# A minibinder against Brugia malayi PSF2

The target is the probable DNA replication complex GINS protein PSF2 from Brugia malayi. Its site combines helical residues, including Phe8, Asn12 and Trp47, with strands and loops spanning Phe21 to Phe36.

Target: MTPEQCEFIAGNEWIQINPQFNLDELHLICGDIGPFEAGMPIWVPLWIAVTLRKRRKCTIIPPQWLCVEELKKLVIAESGTNAFGQVPRFYLEIAHMFVQYAKEDLPDSDMIRVYVQDLWDKRSAKLNNSSTKFLGQVESCHARMDNITLMEVAYIKRSLITASREIEALNKSFHELSSQNSSDQRYVIA

Starting binder, 76 residues: SDEEIRKILKFARKAKAKGAEMLAEAQAETPGFSKKDLIALIIMMLADRLEKAAKNGDEEKVRELIKEIRNLLAKQ

Predicted starting complex, target first:
């Protein structure tokens, strides 16, 4: 599972939009979408939400957890234990989608980005410690490994590739992406 | 195989081009956002997702996306 595959899978998650148009139901093989009524929130797959938002045909309604107050709680809970707390399944992918495509729909988007990054950094540090040297010491806490997201697994797998040249190349790619791109150019939803 | 992936990518490019053509037609036909506009945008996005699924080796998802794209194109 690669980060790119995780972004693709995140596109299947459902999110609420507020449409700015009226249209009857559209029948897709994978399910129906609509009917769309201007001003009436409706659940759609994330990839449809992004498609419509790029054309300014909707606003996207942030999930309840995607706010400064709720993210602070998640960061504090994560900091208070060696176990992995419960986090929204695609929290990184959804936050990055808002920053990239729907920033106007996300109050305090700059602060939200900071807290999402902090949450990611804390959980990544735990994953690195668990995978390299603390398995015995994490035994009292390790029963909570089922709270790790697909994206987090994808990044830890990437860092564990054993060929020394590939490990070095991957480390350079991670460093370049974190310093050059400031996050989200490579997280294109759709 | 590599030949299979190449065929899928060629289909995706053609579908995306057809979606873009449909979008231009819909915008010329009506001033508002019509069902044809929505279908065109969905076809273009499904084509992009098909390319990603093919590169990921997700054969089941490739089949689903091709079927959906064909269904939407047939409605025109």

All structures and outcomes are computed predictions about the interface, untested by experiment. Each trial mutates the reference, the best design so far, and is compared with it.

## The binder's loop and helices

Trial 1 changes binder Phe33 to Glu, replacing a loop residue nestled against target Phe21, Leu23, Leu52 and Lys57. The design ranks far worse. No reliable binding arrangement emerges, probably because a charge suits this largely nonpolar patch poorly.

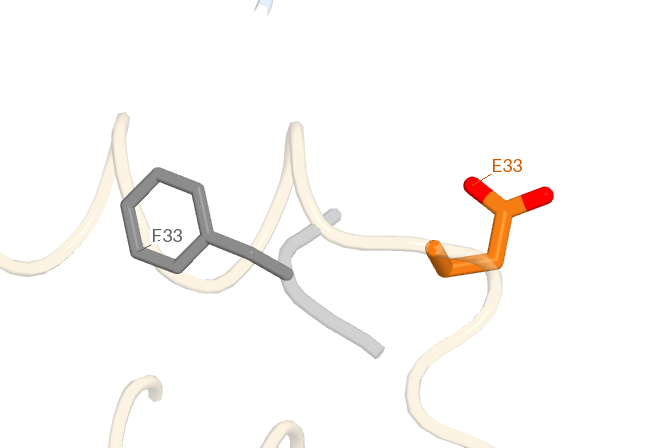
Phe33 (gray) to Glu (orange), with the old binder overlaid on the new pose and no target residue (otherwise blue) near enough to draw. Here and below, any dashes link polar atoms that lie close in one sampled model; the description keeps to bonds found in a majority of the models.

Trial 2 changes binder Glu68 to Leu in helix 3. The glutamate lies against target Leu28 and Ile29 and hydrogen-bonds to the backbone of Ile29 and Cys30. The mutation is predicted to weaken binding greatly. Leucine only grazes these residues, and several contacts elsewhere disappear. Its side chain cannot accept hydrogen bonds, which likely explains the loss.

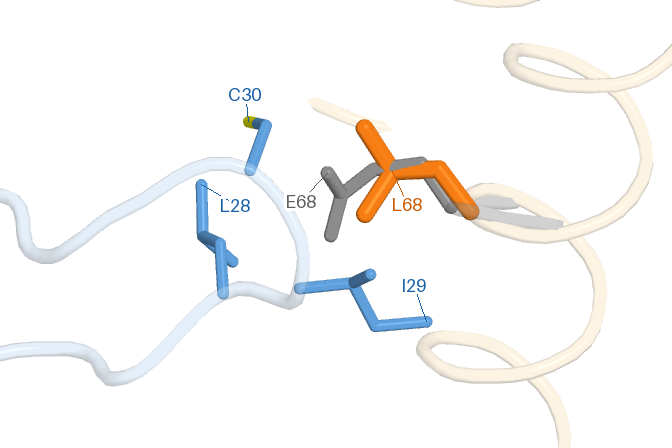
Glu68 to Leu beside target Leu28, Ile29 and Cys30.

Trial 3 changes binder Arg49 to Glu in helix 2. Arginine rests on target Phe8 and Trp47, hydrogen-bonding to Asn12 and the Phe8 backbone. The predicted effect is strongly negative. Glutamate keeps only the Phe8 packing, presumably because it is shorter and cannot donate those bonds.

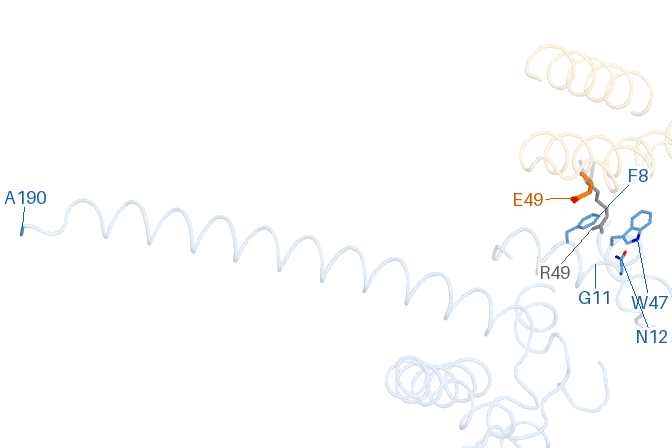
Arg49 to Glu beside target Phe8, Asn12 and Trp47.

Trial 4 changes the binder's own Leu23 to Asn, at a helix 1 position that just brushes target Arg55. It ranks far worse, and the binder cannot be placed confidently. So faint a contact does not explain this; leucine may support the binder's fold.

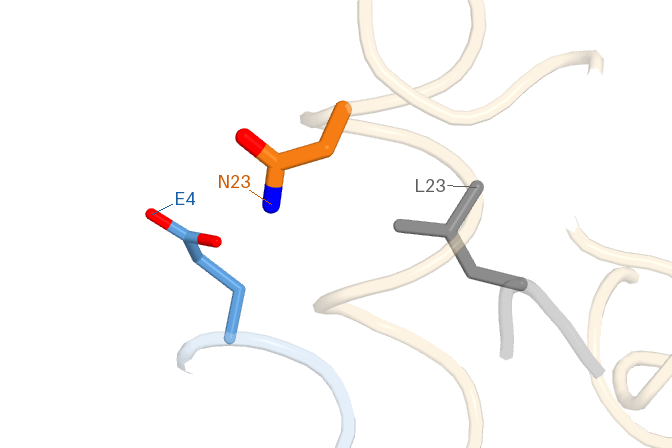
Binder Leu23 to Asn near target Glu4, with the old binder overlaid on the new pose.

## The target's Phe8 and Trp47 patch

Trial 5 changes binder Arg49 to Ser, again replacing the partner of target Phe8, Asn12 and Trp47. This is predicted to destabilize the complex. Serine barely reaches target Cys6 and Ile9, while nearby binder residues pick up target Met1, suggesting that the interface shifts without arginine's bonds.

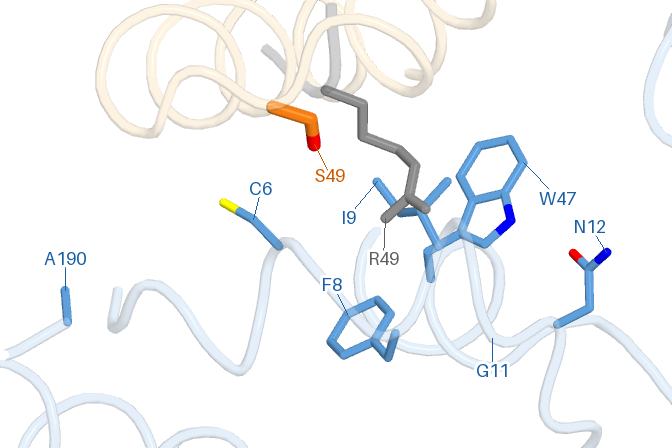
Arg49 to Ser with target Cys6, Phe8, Ile9, Asn12 and Trp47.

Trial 6 changes binder Arg49 to Trp, starting from the same packing and hydrogen bonds. The predicted effect is about neutral, and arginine stays. Tryptophan lies against target Ile9, Ala10 and Trp47, so its broad ring may compensate for the missing bonds.

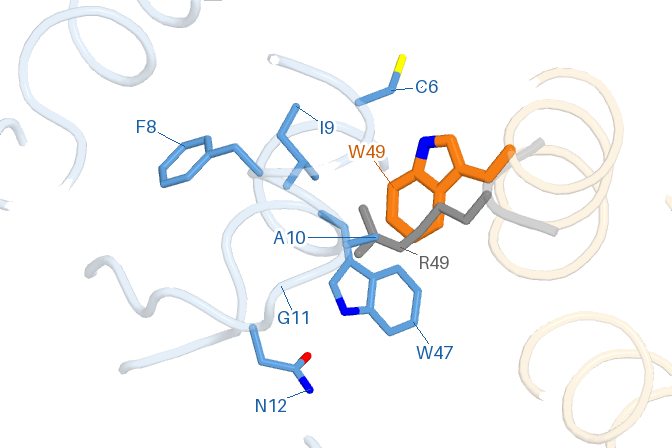
Arg49 to Trp with target Phe8, Ile9, Ala10 and Trp47.

Trial 7 changes binder Arg49 to Thr, where arginine bridges target Phe8, Asn12 and Trp47. Binding is predicted to weaken sharply. Threonine touches only Phe8 and seems too short to span the patch, though the contacts do not clearly explain why it costs more than serine.

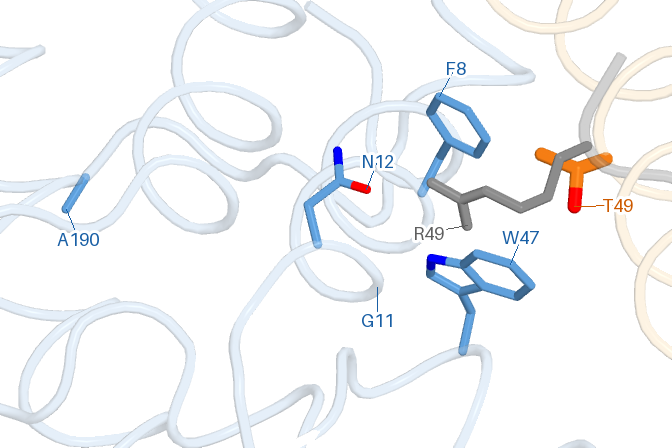
Arg49 to Thr with target Phe8, Asn12 and Trp47.

## Around target Leu23, Ile29 and Trp47

Trial 8 changes binder Ser34 to Met, at a loop position that skims target Leu23. The design ranks worse. Methionine also only skims that leucine, and binder Lys35 loses its hydrogen bond to the target Glu25 backbone. The mutation may disturb the turn into helix 2.

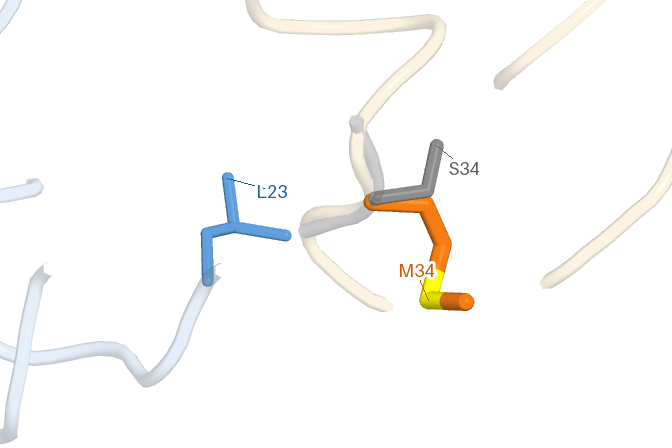
Ser34 to Met beside target Leu23.

Trial 9 changes binder Met45 to His, where helix 2 meets target Trp47 and Thr51. The predicted effect is negative. Histidine keeps only Trp47, and binder Arg49 loses both its contact with that ring and its bond to the target Phe8 backbone. The rigid histidine may unsettle its neighbor.

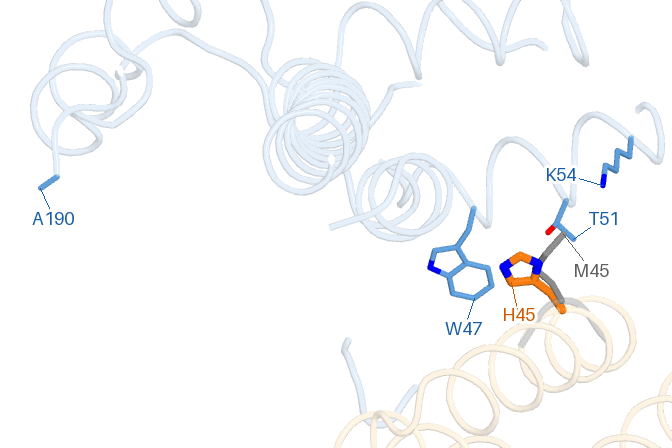
Met45 to His beside target Trp47 and Thr51.

Trial 10 changes binder Glu68 to Val, at the position bonded to the backbone of target Ile29 and Cys30. It is predicted to destabilize the complex severely. No dependable pose results, consistent with a need for hydrogen bonds that neither valine nor leucine supplies.

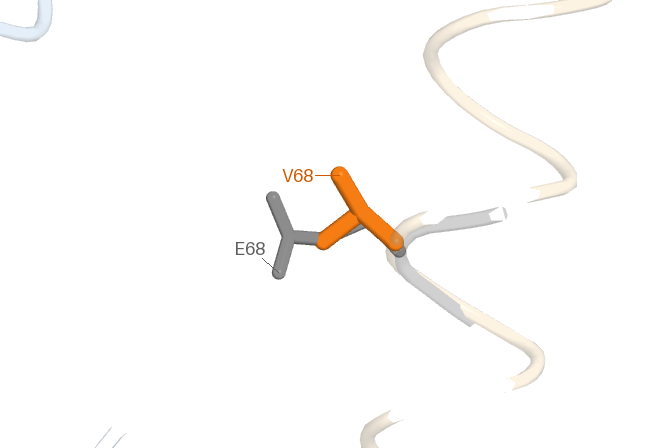
Glu68 to Val, with the old binder overlaid on the new pose and no target residue within drawing range.

Trial 11 changes binder Lys67 to Met, where helix 3 leans on target Ile29. The design ranks better and becomes the reference. Methionine touches the same residue, so no new contact explains the gain; an uncharged chain may simply suit isoleucine better.

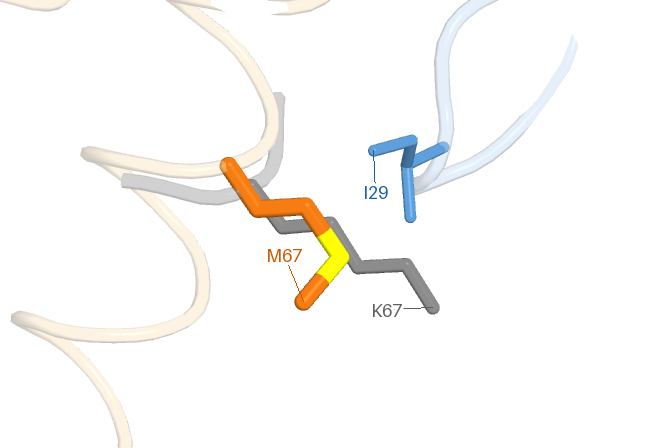
Lys67 to Met beside target Ile29.

Trial 12 changes binder Lys35 to Met in helix 2, replacing the residue bonded to the target Glu25 backbone. This is predicted to strengthen binding and is carried forward alongside Met67. Methionine settles against target Leu23, Asp24 and Leu26, and that packing plausibly outweighs the lost bond.

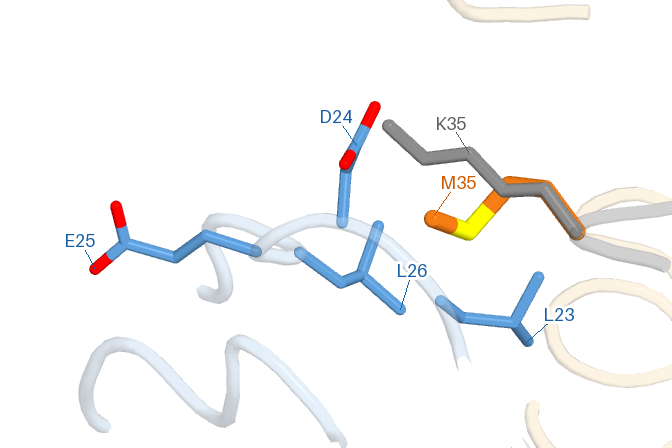
Lys35 to Met with target Leu23, Asp24, Glu25 and Leu26.

Trial 13 changes binder Met45 to Glu. In the current reference, this methionine rests only on target Trp47. The predicted effect is slightly positive, and the mutation is kept. Glutamate retains that contact and, unlike histidine, leaves binder Arg49's interactions intact. The contacts leave the small gain unexplained.

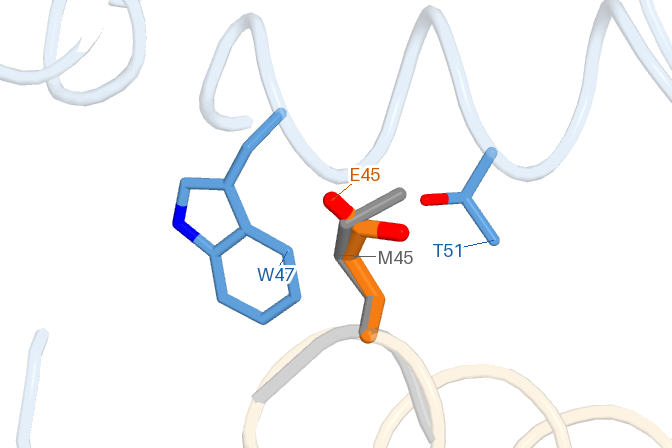
Met45 to Glu beside target Trp47 and Thr51.

## Around target His27 and Asn12

Trial 14 changes binder Lys75 to Gln in helix 3, where lysine hydrogen-bonds to the target His27 backbone. The design ranks about the same, so the reference stands. Glutamine makes the same bond, suggesting that either donor serves.

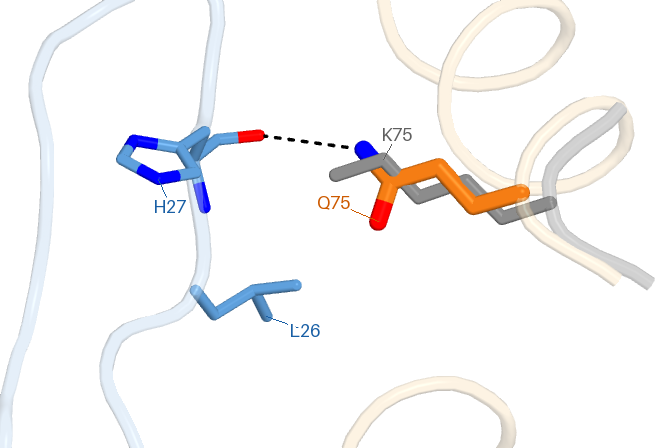
Lys75 to Gln beside target Leu26 and His27.

Trial 15 changes binder Arg49 to Tyr, with arginine still engaging target Phe8, Asn12 and Trp47. Binding is predicted to weaken, and arginine stays. Tyrosine touches both aromatic rings but loses the hydrogen bonds. Unlike tryptophan, it gains no packing on target Ile9 or Ala10, which may leave that loss uncompensated.

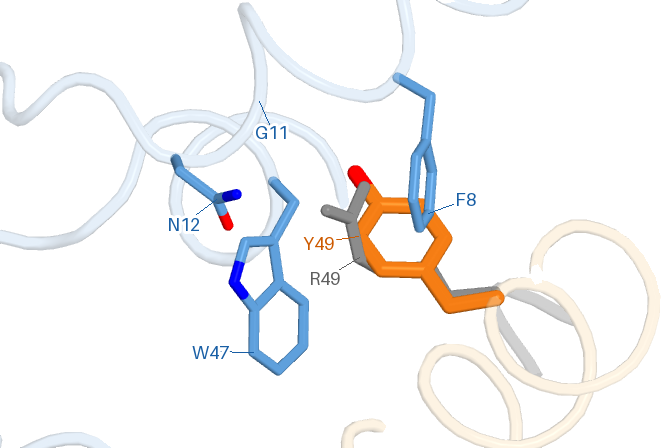
Arg49 to Tyr with target Phe8, Asn12 and Trp47.

## The whole interface

The best design comes from trial 13 and carries Lys35 to Met, Met45 to Glu and Lys67 to Met. It ranks far better than the start, with a confidently predicted interface.

Final binder: SDEEIRKILKFARKAKAKGAEMLAEAQAETPGFSMKDLIALIIMELADRLEKAAKNGDEEKVRELIMEIRNLLAKQ

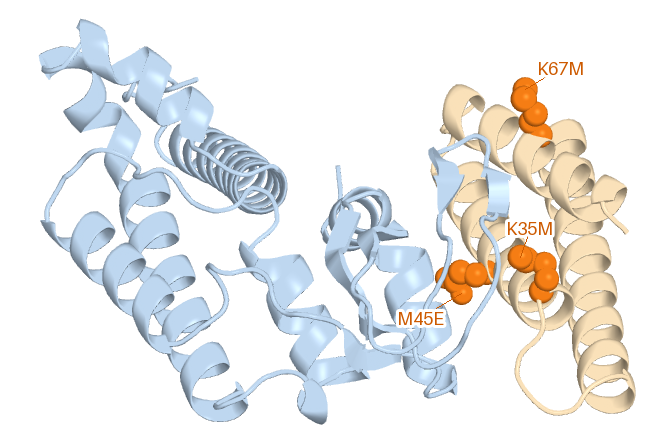
The final complex, with the target pale blue, the binder pale orange and the mutated side chains as orange spheres.

The predictions favor a binder with aromatic Phe33 in the target's nonpolar patch, Glu68 accepting hydrogen bonds from the target backbone, and Arg49 combining reach, packing and hydrogen bonding around target Phe8, Asn12 and Trp47. Of the replacements tried for arginine, only tryptophan keeps pace.

Around these anchors, the models favor methionine at binder positions 35 and 67, a hydrogen-bond donor at 75 and, slightly, glutamate at 45. Binder Leu38, Ile39, Ile42, Leu46 and Leu72 supply further nonpolar packing, though no trial tests them.

In the binder, the predictions disfavor glutamate at 33, nonpolar replacements at 68, small or acidic residues or tyrosine at 49, histidine at 45 and methionine at 34. They also favor keeping binder Leu23 over asparagine, even though it hardly meets the target.